Target, a poppy (Papaver) tRNA ligase phosphodiesterase domain-containing protein, possibly just one domain of it: MRTRRRKQPTIIFAAVTLHVAEIRTFPNGLCEKNPKIKGFLKDKDLLRCVKKAHVIHAHKGSHSVAAVANYSVYLNREVPVDLTSLIFSEKCAALEACLGSVDGEKISSKNEWPHVTVWTSPGVPPKEANTLPQLVSEGKAIRISINQPFTISGTLDFY

Starting binder, a 121-residue nanobody, numbered sequentially rather than by an antibody scheme: QVQLVESGGGLVQAGGSLRLSCAASGFTGIIVAMYWYRQAPGKEREWVAAIEWAGGTTRYADSVKGRFTISRDNAKNTVYLQMNSLKPEDTAVYYCNVLYITEDDDLKQYWGQGTQVTVSA

Modelled complex:
Amino acid sequence: MRTRRRKQPTIIFAAVTLHVAEIRTFPNGLCEKNPKIKGFLKDKDLLRCVKKAHVIHAHKGSHSVAAVANYSVYLNREVPVDLTSLIFSEKCAALEACLGSVDGEKISSKNEWPHVTVWTSPGVPPKEANTLPQLVSEGKAIRISINQPFTISGTLDFY
Amino acid sequence: QVQLVESGGGLVQAGGSLRLSCAASGFTGIIVAMYWYRQAPGKEREWVAAIEWAGGTTRYADSVKGRFTISRDNAKNTVYLQMNSLKPEDTAVYYCNVLYITEDDDLKQYWGQGTQVTVSA
Repeated sequence: MRTRRRKQPTIIFAAVTLHVAEIRTFPNGLCEKNPKIKGFLKDKDLLRCVKKAHVIHAHKGSHSVAAVANYSVYLNREVPVDLTSLIFSEKCAALEACLGSVDGEKISSKNEWPHVTVWTSPGVPPKEANTLPQLVSEGKAIRISINQPFTISGTLDFY
Repeated sequence: QVQLVESGGGLVQAGGSLRLSCAASGFTGIIVAMYWYRQAPGKEREWVAAIEWAGGTTRYADSVKGRFTISRDNAKNTVYLQMNSLKPEDTAVYYCNVLYITEDDDLKQYWGQGTQVTVSA
């Protein structure tokens, strides 16, 4: 007797999913070089938090179904992603991302601030990370630049 | 409901050619793109080619560039895969996939049943 088949899921967003194995050493290198990051990370497991890291390019709720659909020709493509900064507040932390080129073609994001959320405090939704750039300007969040380029491969897919 | 019917698979000697077809029917919304994937025995399914439906932009996996050509016939809602210079490592079940916006403004992907391609040495 057959088990129940899964329904075709509705696609909600297009994102580059980072290959998490490449990330596992990244937070430790930052800790060794920056006391503020070391203090922030003291009780946090950032590697666990980035296990399914997405750099969202378009989302149907924030943009449109058409905006998500526009990534159709890039589906399954490997994309280099440069992680440029760690930004954190008392409520959340994110890595800023700069998207690379594939075969000389730049893949742009509808998201004005590409990032991956790496931590939120309990009860804080991942979207809280969108406040981080403004909080830096107000002195309420810390931005730590990554001095050496840190490039991680990811795959563009629908979710 | 959307249905995809692949055809054109078969047995061919290395260096030969095949043309796969995939006809889409039973939809009332918008086809966004169509894709070919393949799955060899004991391997994960891999993407082969893509075509954007409206503008016709194409993309290919590195392993098939210059040998395979994806094309479409919008009037027939059919995508094709012309496979030239076939190699034994091209042996796989080939699957058609459609990216589709439904009447309810939902974006979804649908899969065909697959067609076997066997390339002998």

The site combines a target helix (Val65 to Tyr74), the residues just after it (Leu75 to Arg77), an N-terminal loop around Ile11, and nearby Lys60 and Phe158. The binder's CDR3 lies against the loop and one end of the helix, CDR1 and CDR2 sit further along, and framework residues Tyr37 and Trp47 meet target Asn76. Every structure and binding outcome here is computed, and nothing has been measured. The starting design is the current lead until a variant beats it.

## Round 1: V32M, Y110F

Binder Val32 in CDR1 rests on target Ala69, while Tyr110 in CDR3 only grazes target Gln8. With V32M and Y110F, binding holds about steady, per the model, and neither is kept. Met32 retains its contact, Phe110 settles against Gln8, and binder Glu52 gains a hydrogen bond to target Ser72. These additions apparently bring little net benefit.

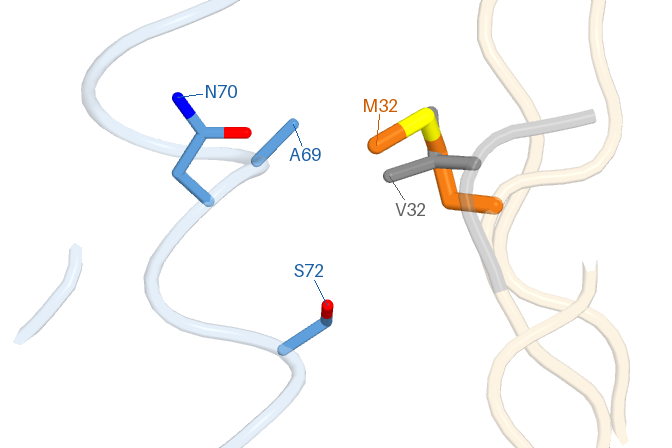
V32M near target Ala69, Asn70 and Ser72, with the old side chain gray, the new one orange and target residues blue. Each close-up shows one of several predicted models, with close polar atoms joined by dashes; the text follows the consensus of the predictions, so the two can differ.

## Round 2: E52D, Y110K

E52D shortens a CDR2 side chain with no stable target contact, and Y110K replaces the ring that brushes target Gln8. The pair leaves predicted binding about equally good, so the current lead stays. Neither new residue engages the target consistently, probably making this a swap of one peripheral pair for another.

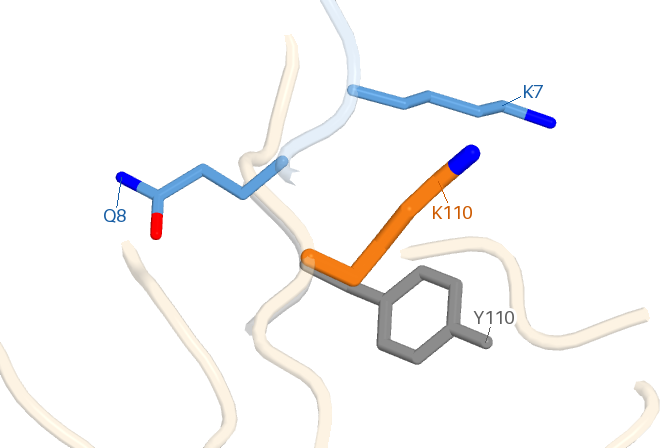
Y110K beside target Lys7 and Gln8.

## Round 3: L107D, K108P, Y110D

In CDR3, Leu107 makes a backbone hydrogen bond with target Ile11 and nestles among target Ile11, Val68 and Ala69. Lys108 lies on target Thr10, and Tyr110 skims target Gln8. The variant is predicted to associate far less readily, with no reliable bound arrangement. Aspartate would put a charge in a nonpolar patch, and proline could distort the neighboring backbone.

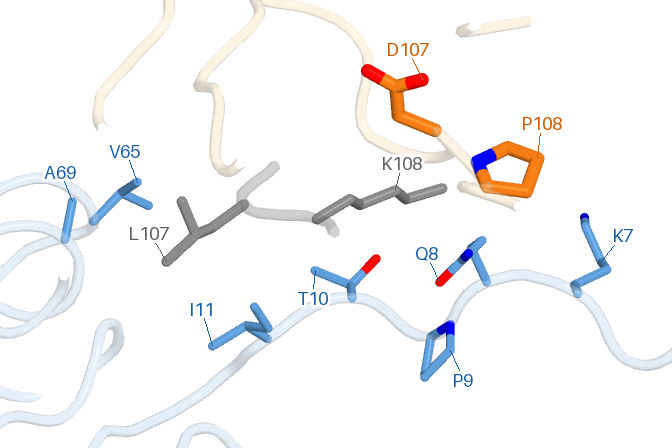
L107D and K108P overlaid on the earlier pose, with target Lys7 to Ile11, Val65 and Ala69.

## Round 4: T57I, R59E, D105N

In CDR2, Thr57 hardly reaches target Val73. Arg59 leans on that valine and forms a salt bridge with target Glu105, although target Arg77 is also close. The binder's own Asp105, in CDR3, touches target Val65. Modelled binding drops sharply with these three substitutions, and the placement becomes uncertain. Turning the salt bridge into a repulsion is one plausible cause.

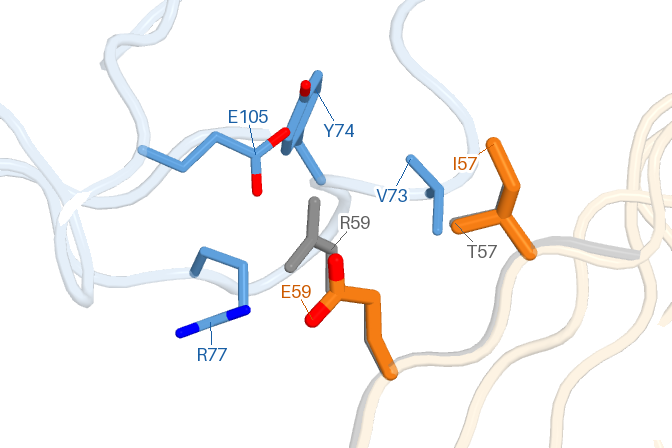
R59E and T57I overlaid on the earlier pose, with target Val73, Tyr74, Arg77 and Glu105.

## Round 5: A33L, E52R, L107H

Binder Ala33 in CDR1 just brushes target Ser72, Glu52 has no steady partner, and Leu107 fills the patch beside target Ile11. These substitutions leave a much weaker predicted binder, with no convincing complex. Histidine's polar ring may suit the patch poorly, though the larger residues at 33 and 52 could also crowd the interface.

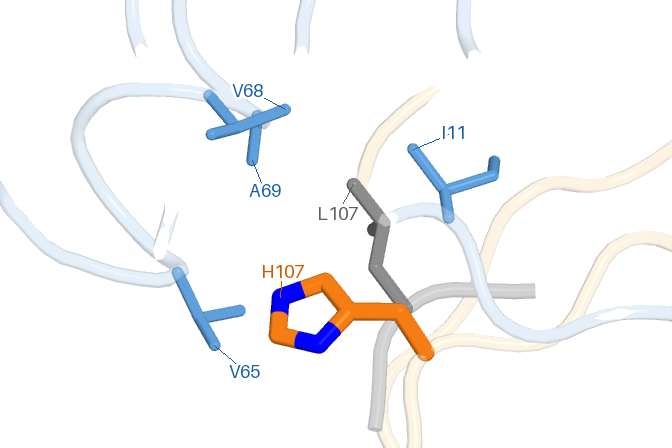
L107H overlaid on the earlier pose, with target Ile11, Val65, Val68 and Ala69.

## Round 6: L99Q, L107Q, K108T

Leu99 in CDR3 contacts target Ser72 and Phe158, while Leu107 and Lys108 hold target Ile11 and Thr10, respectively. The model expects this variant to associate far less readily and cannot place it with confidence. Glutamine is close to leucine in size, so the likely problem is burying two polar amides against largely nonpolar surface.

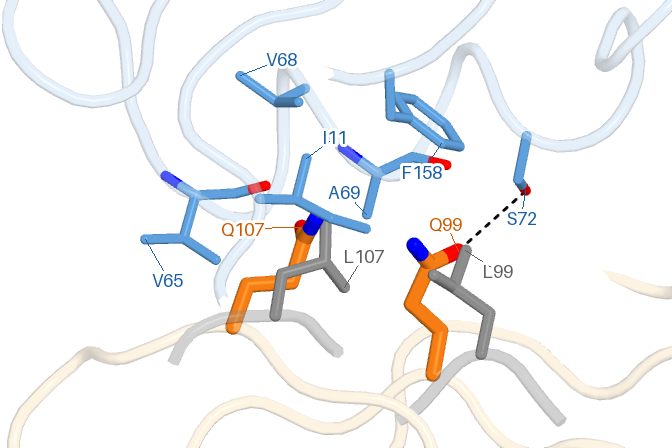
L107Q and L99Q with target Ile11, Val65, Val68, Ala69, Ser72 and Phe158.

## Round 7: D105S, L107R, Y110W

Along CDR3, Asp105 touches target Val65, Leu107 sits against target Ile11, Val68 and Ala69, and Tyr110 grazes target Gln8. Binding falls steeply, per the model, and no dependable pose emerges. Arginine at 107 is my main suspect, since it brings both length and charge to a small hydrophobic site.

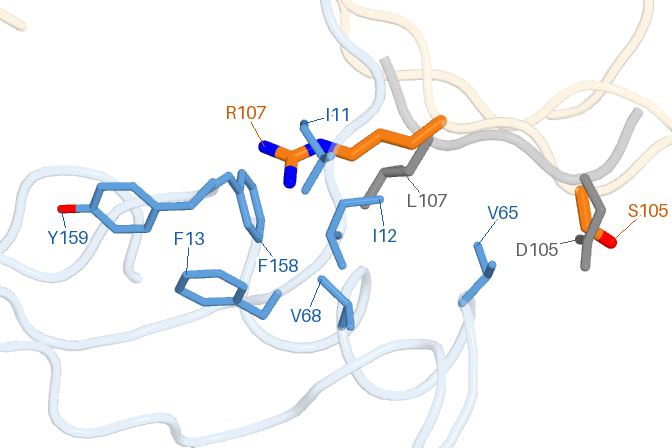
L107R and D105S overlaid on the earlier pose, with target Ile11 to Phe13, Val65, Val68, Phe158 and Tyr159.

## Round 8: Y35F, D105L

Tyr35 in CDR1 hydrogen-bonds to the backbone of target Ser72 and presses on target Ser72 and Leu75. Binder Asp105 meets target Val65. Y35F with D105L leaves an about equally good predicted binder, and neither is carried forward. Phe35 keeps only the Leu75 contact, and Leu105 scarcely reaches Val65. Binder Leu99 loses touch with Ser72, but binder Glu52 now hydrogen-bonds to it, perhaps compensating for the missing hydroxyl.

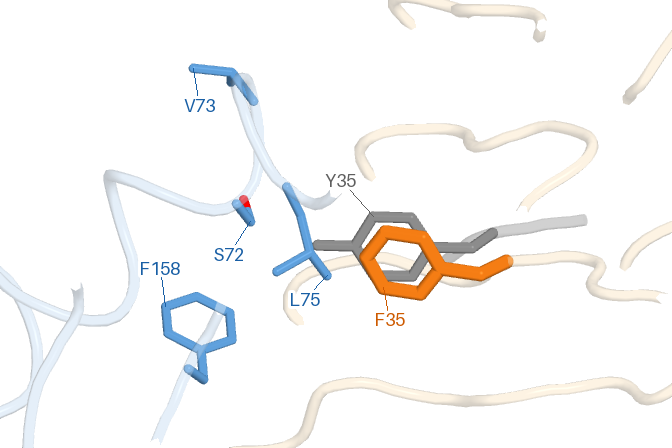
Y35F with target Ser72, Val73, Leu75 and Phe158.

## Round 9: R59N, L107Y

Binder Arg59 supplies the salt bridge to target Glu105 and covers target Val73, while Leu107 occupies the patch by target Ile11. The variant is expected to associate much less readily, and its position on the target is unresolved. Asparagine lacks arginine's reach and charge, and tyrosine may be too bulky, so both ends of the interface could suffer.

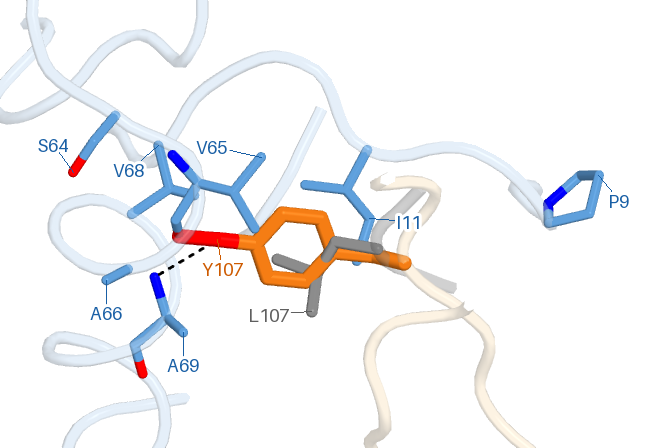
L107Y with target Pro9, Ile11, Ser64 to Ala66, Val68 and Ala69.

## Round 10: Y35V, L107Y

Y35V removes the ring lying on target Ser72 and Leu75, and L107Y again replaces the leucine beside target Ile11. Predicted binding drops heavily, without a trustworthy pose. Arg59 is intact this time, which adds suspicion to Tyr107, but valine at 35 could leave a costly gap of its own.

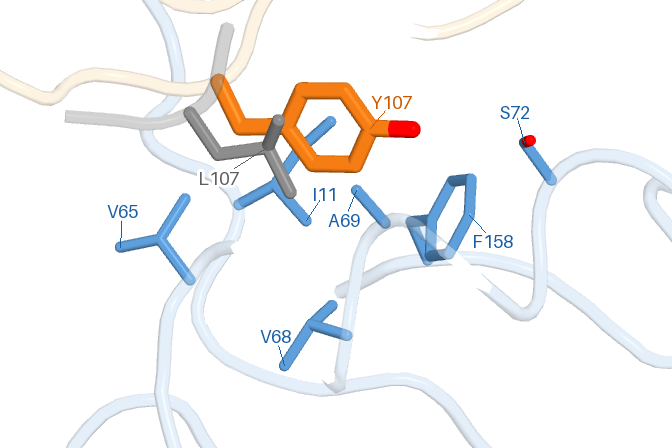
L107Y with target Ile11, Val65, Val68, Ala69, Ser72 and Phe158.

## Round 11: T57I, Y110F

Binder Thr57 and Tyr110 make only glancing contact with target Val73 and Gln8, respectively. T57I with Y110F gives a stronger predicted binder, which becomes the current lead with both substitutions. Ile57 now packs against Val73, Phe110 against Gln8, and framework Arg45 against target Met1.

Isoleucine keeps threonine's branching but trades its hydroxyl for hydrocarbon, a sensible match for valine. Still, neither substitution is isolated: Y110F appeared in the neutral round 1, and T57I in the unfavorable round 4.

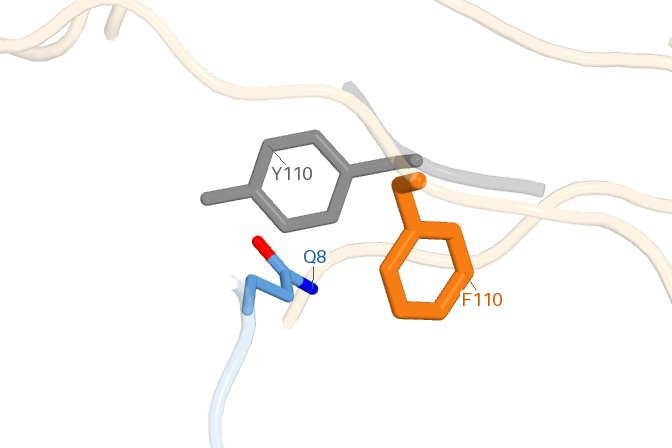
Y110F beside target Gln8.

## Round 12: Y35N, R59M, I101V

In the current lead, Tyr35 bonds to the target's Ser72 backbone and touches its Leu75. Arg59 still covers target Val73 but now pairs with target Asp103, and Ile101 in CDR3 contacts target Val65. The variant is predicted to associate far less readily. Val101 keeps its contact and Met59 lies against target Val73 and Arg77, but the salt bridge is gone, as is binder Arg45's contact with target Met1. Asn35 loses the hydrogen bond and hardly reaches Leu75. The losses at 35 and 59 seem the likeliest explanation.

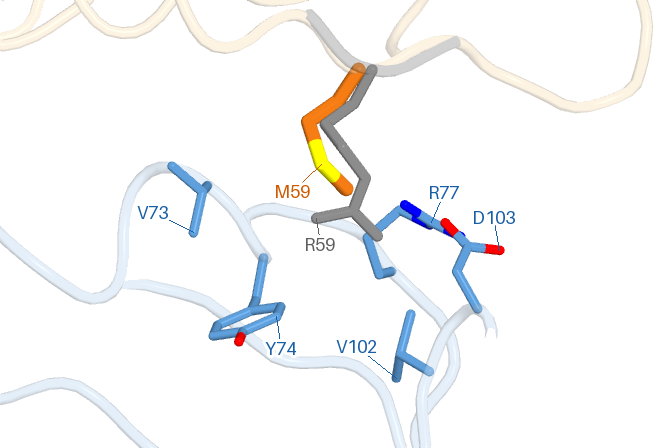
R59M with target Val73, Tyr74, Arg77, Val102 and Asp103.

## Round 13: R59Y, D106F

Both original residues form salt bridges: binder Arg59 with target Asp103, and CDR3's Asp106 with target Lys60. Asp106 also rests on target Thr10. With aromatics at both positions, binding declines sharply, per the model, and no credible complex forms. Neutral rings probably cannot make up for the two lost charge pairs.

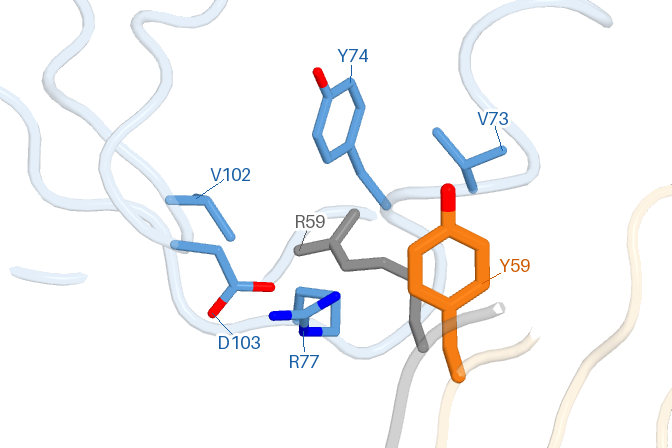
R59Y with target Val73, Tyr74, Arg77, Val102 and Asp103.

## Round 14: Y35K, E52S

Binder Tyr35 engages target Ser72 and Leu75, and in the current lead Glu52 lies against target Val73. Y35K with E52S leaves a far weaker predicted binder with no settled pose. Losing the ring and shortening Glu52 together may strip too much support from the helix, but the pair cannot show that either is harmful alone.

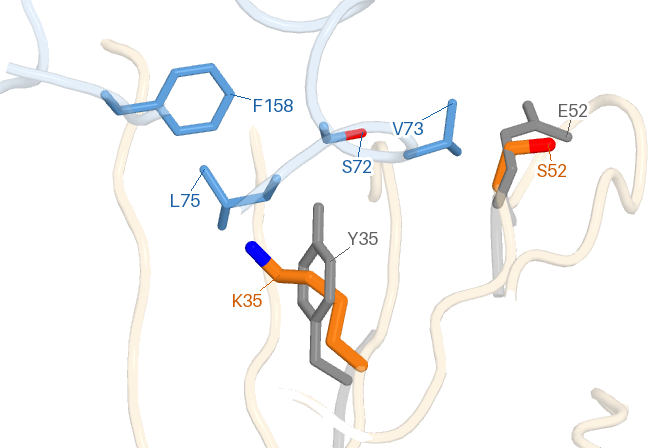
Y35K and E52S with target Ser72, Val73, Leu75 and Phe158.

## Round 15: L99F, K108S

Binder Leu99 touches target Ser72 and Phe158. Lys108 now lies along target Gln8 and Thr10 and hydrogen-bonds to the Gln8 backbone. This variant is modelled to associate much less readily and has no reliable placement. Serine may be too short to hold the target loop, or phenylalanine may fit badly with these particular neighbors.

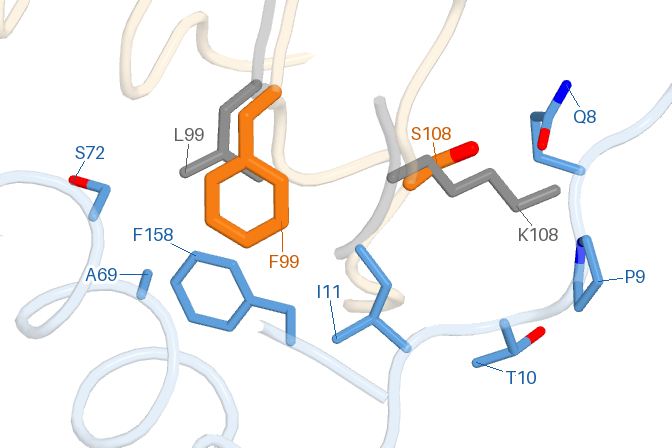
L99F and K108S with target Gln8 to Ile11, Ala69, Ser72 and Phe158.

## Round 16: I57E, L99P, L107R

Three hydrophobic binder residues change: Ile57 on target Val73, Leu99 on target Ser72 and Phe158, and Leu107 by target Ile11. Computed binding falls a long way, and the bound arrangement is unclear. Two charges would face nonpolar surfaces, and proline could disrupt the base of CDR3.

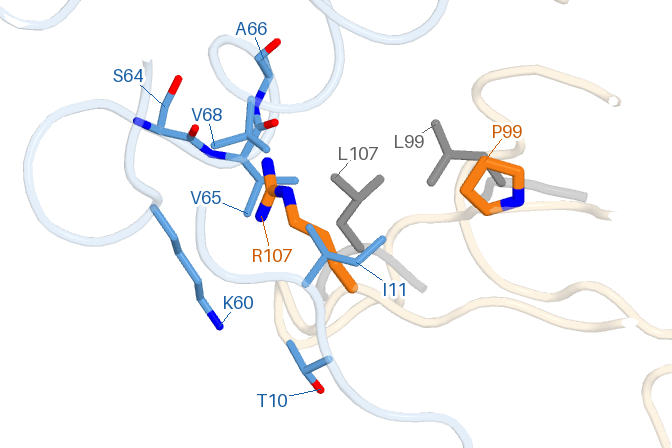
L107R and L99P overlaid on the earlier pose, with target Thr10, Ile11, Lys60, Ser64 to Ala66 and Val68.

## Round 17: R59Y, D106Y, L107M

Binder Arg59 and Asp106 pair with target Asp103 and Lys60, while Leu107 sits against target Ile11, Val68 and Ala69. The substitutions leave a much weaker predicted binder that the model cannot position reliably. Methionine is a mild replacement for leucine, and losing both salt bridges, as in round 13, could account for the result without it.

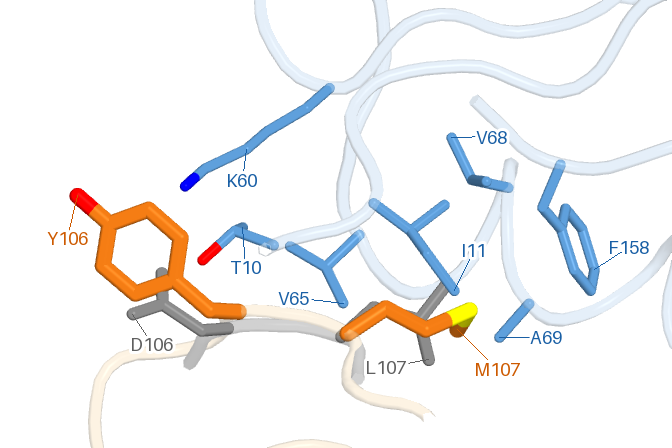
L107M and D106Y overlaid on the earlier pose, with target Thr10, Ile11, Lys60, Val65, Val68, Ala69 and Phe158.

## Round 18: Y35K, L99F, Q109R

Binder Tyr35 holds target Ser72 and Leu75, Leu99 contacts target Ser72 and Phe158, and CDR3's Gln109 touches target Ile11 and hydrogen-bonds to target Arg2. The variant is predicted to associate more readily than the current lead, and all three substitutions are kept.

The pose shifts. Lys35 still lies on target Leu75, while adding a hydrogen bond to target Asn76 and a salt bridge to target Asp157. Phe99 spans target Ile11 and Phe158, and Arg109 keeps the Ile11 contact and makes a backbone hydrogen bond with target Pro9. Binder Val32 reaches target Phe158, Glu52 meets target Ser72, and Trp47 hydrogen-bonds to target Asn76. In exchange, binder Tyr37 leaves Asn76 and Arg45 leaves target Met1.

Y35K and L99F each appeared in a much poorer variant, so context seems to matter. They may fit together in the shifted pose, depend on Arg109, or need Glu52 and Lys108 intact.

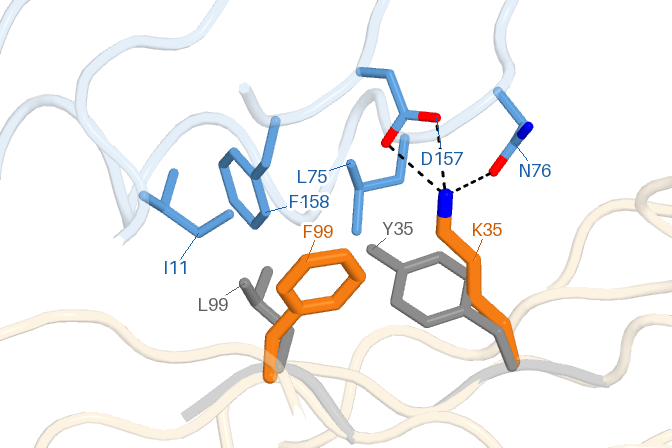
Y35K and L99F with target Ile11, Leu75, Asn76, Asp157 and Phe158, the old binder overlaid on the new pose.

## What the target wants

The best design overall carries Y35K, T57I, L99F, Q109R and Y110F: QVQLVESGGGLVQAGGSLRLSCAASGFTGIIVAMKWYRQAPGKEREWVAAIEWAGGITRYADSVKGRFTISRDNAKNTVYLQMNSLKPEDTAVYYCNVFYITEDDDLKRFWGQGTQVTVSA

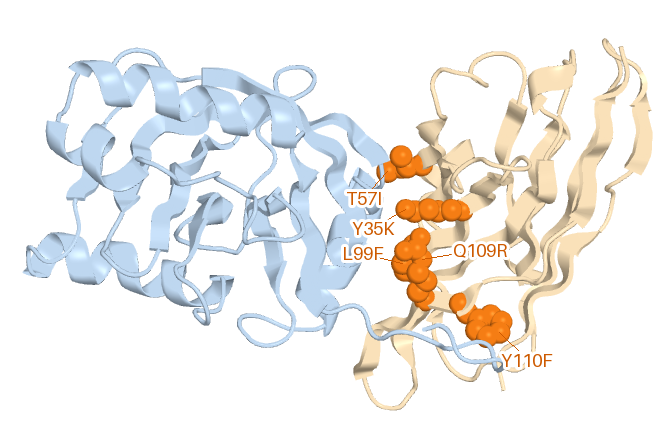
The whole final complex, with the target pale blue, the binder pale orange and side chains that differ from the start as orange spheres.

This design is predicted to bind better than the starting one, though its modelled interface is only moderately confident.

The predictions favor a hydrophobic center, with binder Leu107 and Phe99 against target Ile11 and Phe158, and binder Ile57 on target Val73. Backbone hydrogen bonds from binder 107 and 109 secure the target's N-terminal loop, helped by Lys108 bonding to target Thr10 and Phe110 resting on target Gln8.

Around that center they favor matched charges: binder Lys35 at target Asp157, and binder Asp106 at target Lys60. They also favor arginine at binder 59, which in the final pose hydrogen-bonds to the backbone of target Val73 and Leu75 instead of forming a salt bridge, so its reach and hydrogen-bond donors may matter as much as its charge.

The predictions argue against polar, charged or bulky residues at binder 107, replacing Arg59, aromatics at 106, and shortening Lys108. Every variant with such a change fares far worse, although each also carries other substitutions. Binder positions 32, 105 and 110 look more forgiving, and 35 and 99 are best judged together with their neighbors.